# Mutating a nanobody against a DUF493 domain protein

The target is a DUF493 domain-containing protein from a Spirochaetaceae bacterium, and the sequence used may be just one domain of it.

Target sequence: MEDQAPSCSGPFGGATVNYPVQFDLRIIYLKAEVPADLEARLRDLLKTLEVPCSLIQGVAKPEGRYGRMGARVRVDSALIMKKLYAAVAAIPGVKAVF

Starting nanobody: QVQLQESGGGLVQAGGSLRLSCAASGRTSSIYAMGWFRQAPGKEREFVAAIRLSGGSTKYVDSVKGRFTISRDNSKNTVYLEMNSLKPEDTAVYYCGADDWDPRSLTREYYYGYWGQGTQVTVSS

Predicted complex (target, then binder):
């Protein structure tokens, strides 16, 4: 239905996206606030949304208060993209998703 | 994966100039942006200037516009911060940051995955 609608909150900054699209979902989180089971939550969320994925651990290991988690994902529609970003952004401690 | 080394800090009189350098080593071909942040004692780290390495677009905090210039060398492994007309309020530890995720915004510290150890800049009146 809106498979080619511009995304306002994806990795593409509002550019028109042709679905399906495969990309690295990138999550930045505050270590002190994020749930200990962040990885499990992300896996469950991706499974619930039927987004095929492989999680990428340890993409960067910066010193300090922020952590990183990545997942190679394939997203089949703009609707799923919107739900994915909203759900990830709702996880406590997540500061950015892109 | 990426190591950053700042240099060029020191003590300078108000009105003077310094040039900071940040050299990147390791997997430098994956870096999309580099930037400078500063932290005075008792304050949070604040954005100063940044540059996207592809395309070269820059961003500055308002308090340094017209005085500071960020640039990069042709190899894309080193960025510079030319600091002119320095003021005592510019006194801080200056940190170089870099990111390999093509950050959506240049101004937020959490977009930078790699950091140097910092270089002290002290501006005396």
């Amino acid at each position: 239905m809106e498979d080619q609608a511009p995304s306002c909150s994806g990795p593409f900054g509002g550019a028109t996206v042709n679905y399906p699209v495969q990309f690295d979902l990138r999550i930045i989180y505050l270590k002190a606030e994020v749930p200990a089971d962040l990885e499990a939550r992300l896996r469950d969320l991706l499974k619930t949304l039927e987004v095929p994925c492989s999680l990428i651990q340890g993409v960067a290991k910066p010193e300090g208060r922020y952590g990183r988690m990545g997942a190679r994902v394939r997203v089949d529609s703009a609707l799923i993209m919107k739900k994915l970003y909203a759900a990830v952004a709702a996880i406590p401690g997540v500061k950015a998703v892109f | 994966q990426v190591q950053l080394q700042e240099s060029g800090g020191g003590l300078v009189q108000a009105g003077g100039s310094l040039r900071l350098s940040c050299a990147a080593s390791g997997r430098t071909s994956s870096i999309y942006a580099m930037g400078w942040f500063r932290q005075a004692p008792g304050k949070e780290r604040e954005f100063v200037a940044a540059i996207r390495l592809s395309g070269g677009s820059t961003k500055y905090v308002d308090s340094v516009k017209g005085r500071f210039t960020i640039s990069r060398d042709n190899s894309k492994n080193t960025v510079y911060l030319e600091m002119n007309s320095l003021k005592p309020e510019d006194t801080a530890v200056y940190y170089c940051g870099a990111d390999d995720w093509d950050p959506r915004s240049l101004t937020r510290e959490y977009y930078y995955g790699y950091w140097g150890q910092g270089t002290q800049v002290t501006v005396s009146s």

The site spans several target strands and nearby loops. It mixes hydrophobic and aromatic side chains (Ile28, Tyr66, Phe98) with positively charged ones (Arg26, Arg68, Lys95). Residues are numbered sequentially along each chain, without an antibody numbering scheme.

The starting nanobody engages through its third binding loop, CDR3. Its Asp99 and Asp100 form salt bridges with target Arg68, its Trp101 lies across the strands, and its Glu109, Tyr110 and Tyr111 cover the patch around target Ile28, Tyr66 and Phe98.

Each mutant is built from and compared with the best design so far, called the template. All structures and effects on binding come from computation rather than measurement.

## What do Tyr110Thr, Gly113Arg and Tyr114Ile do?

These CDR3 mutations are expected to hurt. Binder Tyr110 rests against target Ile28, Tyr66 and Lys95, while Gly113 grazes target Pro62 and Arg68, and Tyr114 has no consistent partner. The mutant cannot be placed reliably, but threonine may cover too little surface, and arginine may be repelled by Arg68.

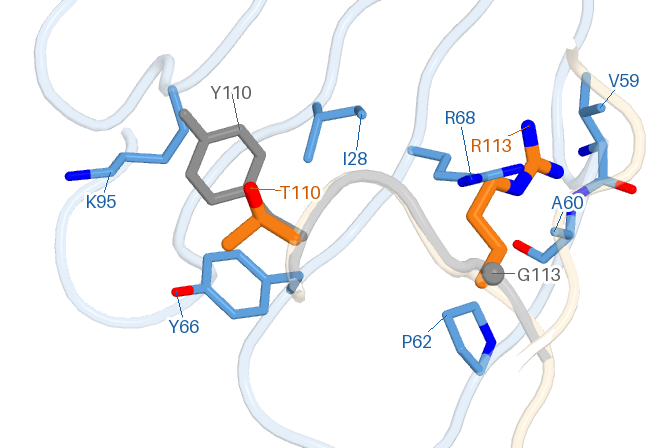
Tyr110Thr and Gly113Arg are overlaid on the template's pose, with old side chains gray, new ones orange, and target residues, including Ile28, Tyr66 and Arg68, blue. These views use one predicted model apiece and draw its polar contacts as dashes; the text follows the consensus of the predictions, so the two can differ.

## How do Leu53Trp, Thr107Ser and Gly113Asp fare?

The mutant comes out behind in the prediction, and its position on the target is uncertain. Neither Leu53 in CDR2 nor Thr107 in CDR3 has a regular target contact to lose. That casts suspicion on the aspartate replacing glycine near target Pro62 and Arg68, although its effect is not isolated.

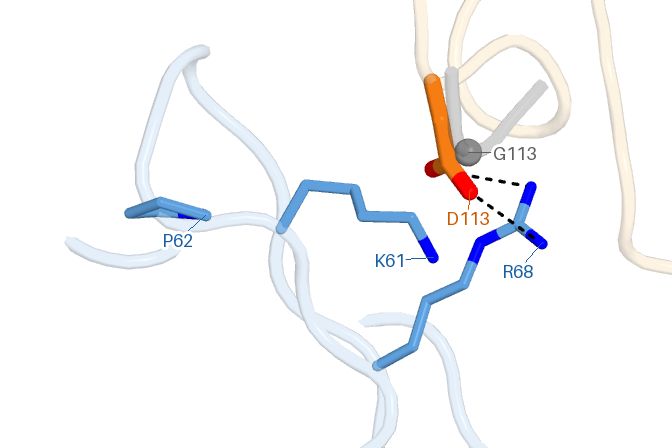
Gly113Asp is shown with target Lys61, Pro62 and Arg68.

## What follows from Trp101Phe, Arg104Ile and Tyr110Trp?

Together they are expected to reduce affinity. Binder Trp101 contacts target Arg26, Ile27, Ile28, Val59, Arg68 and Phe98, and hydrogen-bonds with Arg26. The smaller phenylalanine may not span that surface, while tryptophan may crowd the spot that binder Tyr110 fills. Binder Arg104 has only glancing contacts to lose. The mutant yields no dependable structure to check these ideas against.

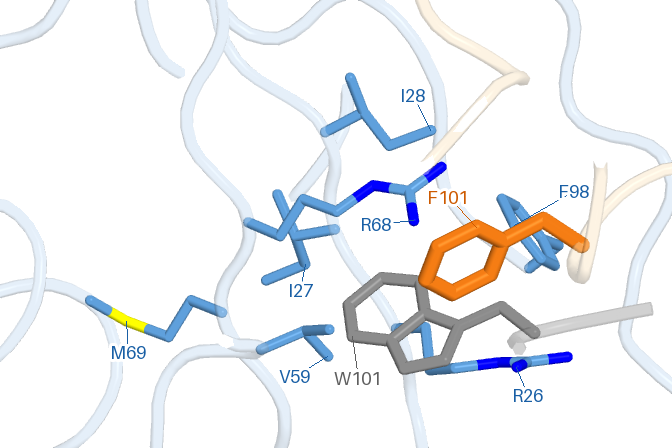
Trp101Phe appears among target Arg26, Ile28, Arg68 and Phe98.

## What about Asp100Tyr, Glu109Leu and Tyr114Trp?

This set is expected to hurt, and no clear binding arrangement emerges. It replaces the binder aspartate paired with target Arg68 and the glutamate beside target Tyr66, and enlarges the unengaged binder residue 114. Removing negative charge opposite a basic site is a plausible cause.

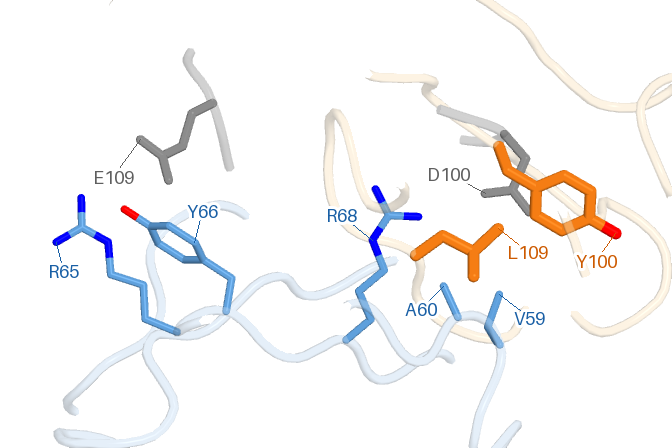
Glu109Leu and Asp100Tyr are overlaid on the template's pose near target Arg65, Tyr66 and Arg68.

## What does Gly113Phe do?

It is expected to enhance affinity, and the mutant becomes the template. Where glycine hardly reaches the target, phenylalanine lies against target Val59, Lys61 and Arg68 and gains a backbone hydrogen bond with Lys61.

The nanobody shifts, so its Asp99 and Tyr111 lose their bonds to target Arg68 and its Trp101 leaves target Val59. Burying the ring against valine and the hydrocarbon stems of the basic residues apparently outweighs those losses.

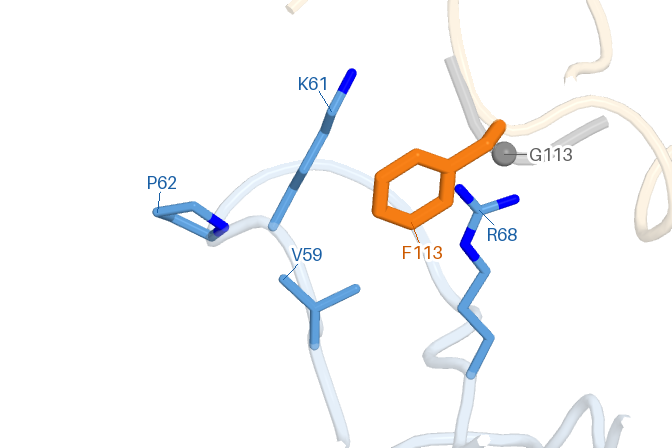
Gly113Phe is drawn with target Val59, Lys61, Pro62 and Arg68.

## How does Phe113Asp compare?

It comes out far behind in the prediction, with no trustworthy placement. An acid might seem suited to target Lys61 and Arg68, but short, charged aspartate probably cannot replace the ring's nonpolar contact with them and with Val59.

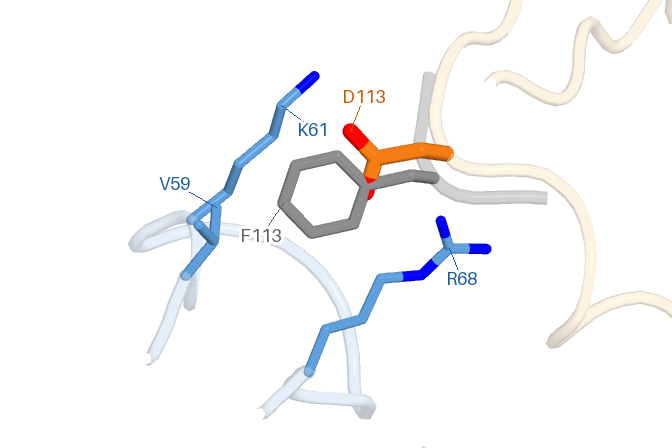
Phe113Asp is shown beside target Val59, Lys61 and Arg68.

## What is the effect of Asp99Tyr?

The mutation is expected to hurt. Neither residue keeps in contact with the target, so the effect seems indirect, perhaps through the shape of CDR3. Nearby, binder Trp101 loses its backbone hydrogen bond with target Arg26, and binder Pro103 comes away from target Phe98.

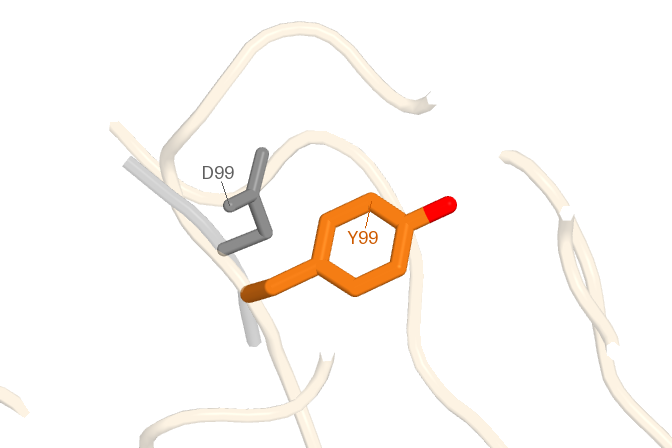
Asp99Tyr is shown with no target residue near enough to draw.

## Where do Trp101Phe, Arg104Glu and Tyr110Asn lead?

They are expected to reduce affinity greatly. In this template, binder Trp101 meets target Arg26, Ile28, Arg68, Met69 and Phe98, and binder Tyr110 also reaches target Ala96. Binder Arg104 merely brushes target residues 11 to 13. The mutant's pose is unresolved, but shrinking both aromatics and making one polar could uncover much of the hydrophobic patch.

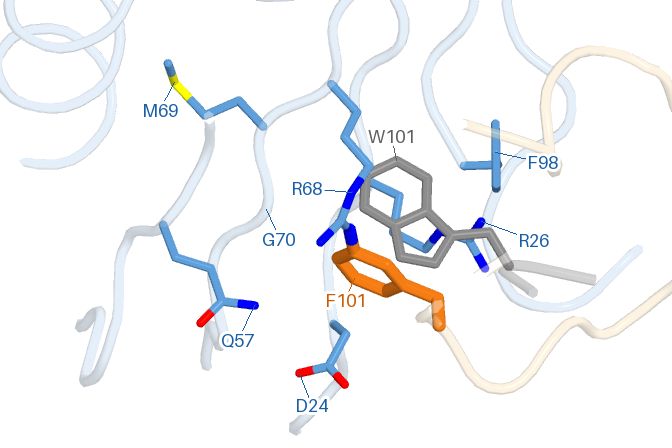
Trp101Phe is pictured with target Arg26, Arg68, Met69 and Phe98.

## And Trp101Phe, Tyr110Asp and Tyr111Phe?

The prediction puts this mutant far behind and cannot settle where it sits. All the replaced binder residues touch target Ile28, and Tyr111 also meets target Ala96 and Phe98. Tyr111Phe removes only a hydroxyl, so the smaller ring at 101 and the charge at 110 are likelier causes.

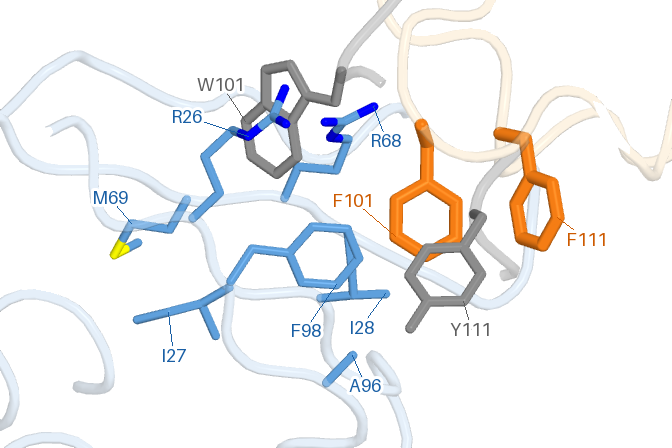
Trp101Phe and Tyr111Phe appear with target Arg26, Ile28, Ala96 and Phe98.

## What happens with Asp100Glu, Arg104Lys and Tyr114Trp?

These mutations are expected to reduce affinity. Binder Glu100 fails to keep aspartate's salt bridge with target Arg68. Binder Lys104 only skims target Ser7, and Trp114 touches target Lys61, as the template's tyrosine does.

Elsewhere, binder Asp99 and Tyr111 regain their bonds to Arg68, while Tyr110 loses target Ala96. The bridge from position 100 may matter more than those gains.

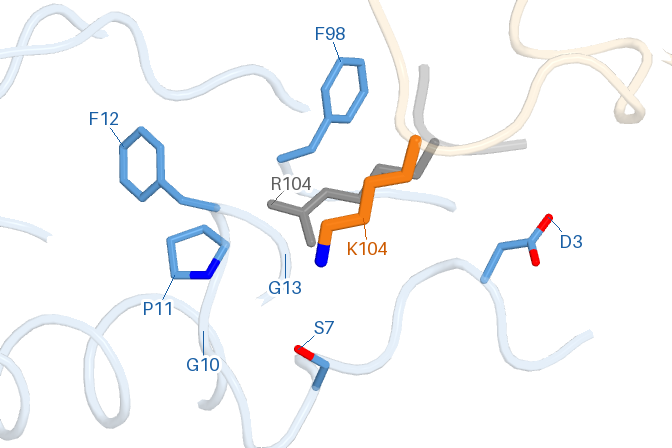
Arg104Lys is shown with target Ser7, Pro11, Phe12 and Phe98.

## How do Asp99Tyr, Tyr110Met and Phe113Gly fare?

The mutant comes out far ahead in the prediction and takes over as the template. Binder Met110 keeps tyrosine's contacts with target Ile28, Tyr66 and Ala96, gives up Lys95, and adds a backbone hydrogen bond with Arg68. The restored binder Gly113 trades the ring's contacts for a backbone-to-backbone hydrogen bond with target Glu63. Binder position 99 still has no lasting partner.

The nanobody moves, and its Asp102 gains a salt bridge with target Arg26. Its Arg104 settles against target Phe98, though close to the like charge of Arg26. The binder also loses Trp101's hydrogen bond with Arg26, Pro103's contact with Phe98 and Tyr111's contact with Ala96.

Flexible, hydrophobic methionine may let the loop seat differently, but no single mutation can be credited.

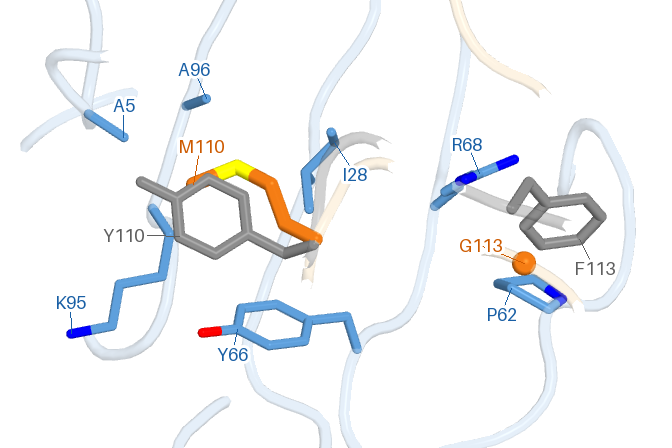
Tyr110Met and Phe113Gly are drawn with target Ile28, Pro62, Tyr66, Arg68 and Ala96.

## What do Arg108Glu, Met110Tyr and Gly113Gln do?

They are expected to hurt badly, leaving the pose in doubt. Binder Arg108 touches target Asp3 and hydrogen-bonds to its backbone, so glutamate there could be repelled. The other mutations may disturb binder Met110's fit against target Ile28 and Gly113's approach to target Glu63.

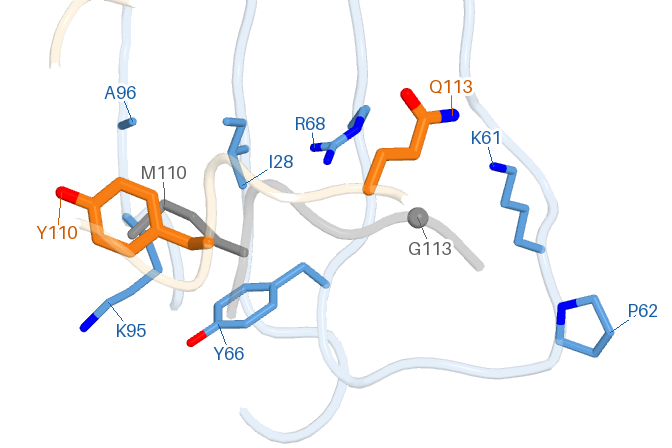
Met110Tyr and Gly113Gln appear near target Ile28, Pro62, Tyr66 and Arg68.

## What about Ser105Tyr, Arg108Glu and Met110Tyr?

A large drop in affinity is expected, again without a reliable structure. Binder Ser105 has no firm target contact, and Gly113 is untouched this time. The mutations shared with the previous mutant, at 108 and 110, are therefore the leading suspects, though their effects cannot be separated.

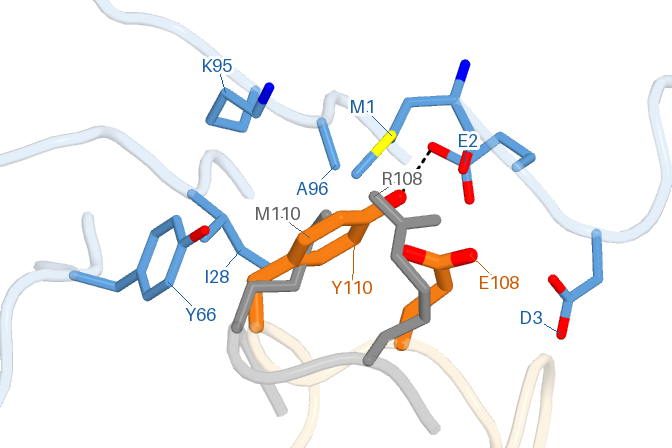
Met110Tyr and Arg108Glu are shown with target Glu2, Asp3, Ile28 and Tyr66.

## What does Asp102Arg change?

This charge reversal is expected to reduce affinity sharply. The binder's salt bridge with target Arg26 gives way to a positive charge facing another. Binder Arg104 is no longer close to Arg26, but that relief appears too small to compensate.

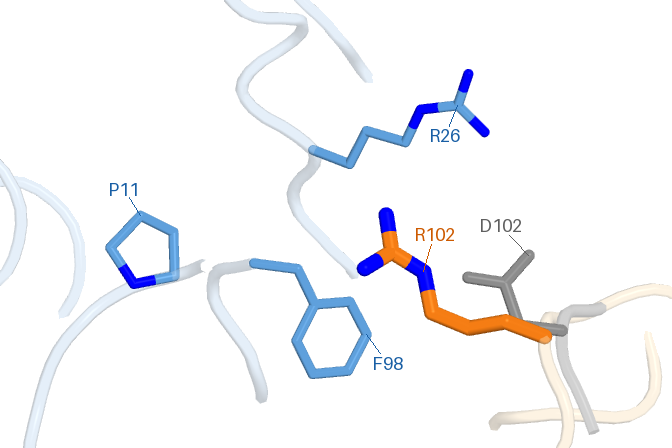
Asp102Arg is pictured with target Pro11, Arg26 and Phe98.

## How does Gly113Leu compare?

In the prediction it falls far behind. Leucine touches target Arg68, but the backbone bond with target Glu63 disappears and the nanobody shifts. Binder Asp102 loses target Arg26, and binder Met110 loses target Ile28. Since phenylalanine here is expected to help the starting design, the value of bulk at 113 seems to depend on its shape and on how the loop sits.

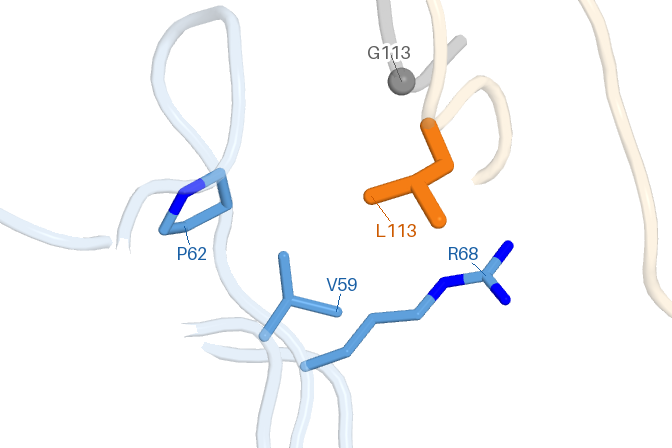
Gly113Leu is drawn beside target Val59, Pro62 and Arg68.

## What does Asp100Glu do alone?

It is expected to hurt greatly, and the mutant has no well-defined pose. Glutamate keeps the charge that binder Asp100 offers target Arg68 but is one carbon longer. With the bridge also lost in the earlier Glu100 mutant, this suggests that the pairing depends on reach as well as charge.

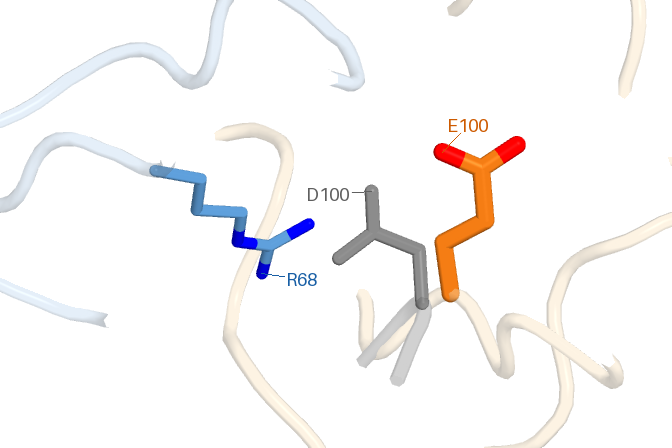
Asp100Glu is overlaid on the template's pose beside target Arg68.

## Which mutations are carried through?

The best design is the template produced by Asp99Tyr, Tyr110Met and Phe113Gly. Because glycine returns at 113, it differs from the start only by Asp99Tyr and Tyr110Met. It comes out far ahead of the start in the prediction, with moderate confidence in the modelled interface.

Final nanobody: QVQLQESGGGLVQAGGSLRLSCAASGRTSSIYAMGWFRQAPGKEREFVAAIRLSGGSTKYVDSVKGRFTISRDNSKNTVYLEMNSLKPEDTAVYYCGAYDWDPRSLTREMYYGYWGQGTQVTVSS

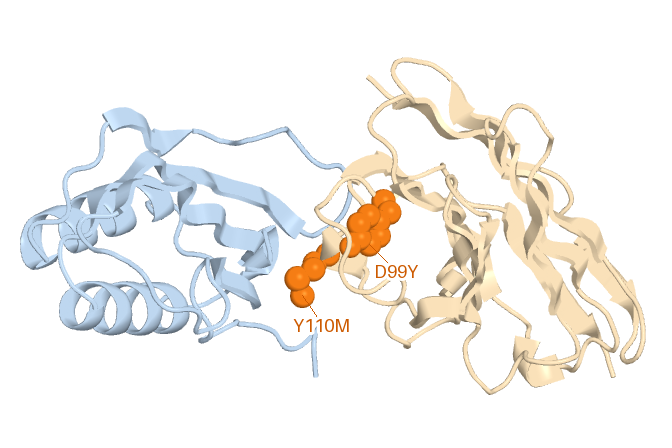
The whole final complex shows the target in pale blue and the binder in pale orange, with the Asp99Tyr and Tyr110Met side chains as orange spheres.

## What does this target want from a binder?

The predictions favor a hydrophobic CDR3 center, with binder Trp101, Met110 and Tyr111 covering target Ile28, Tyr66, Ala96 and Phe98. Methionine's support comes only in combination with binder Tyr99 and Gly113.

Around that center, they favor acids facing the target's arginines: binder Asp100 with Arg68, Asp102 with Arg26, and Glu109 and framework Glu44 with Arg65. The aspartates have the clearest evidence, from single mutations. At the edges, binder Arg108 meets target Asp3, while Gly113 and framework Trp115 hydrogen-bond with target Glu63.

The predictions argue against lengthening binder Asp100, reversing the charge at 102, or putting leucine at 113 in the final pose. Less directly, from combined mutations, they also discourage a smaller ring at 101, short polar residues at 110 and an acid at 108.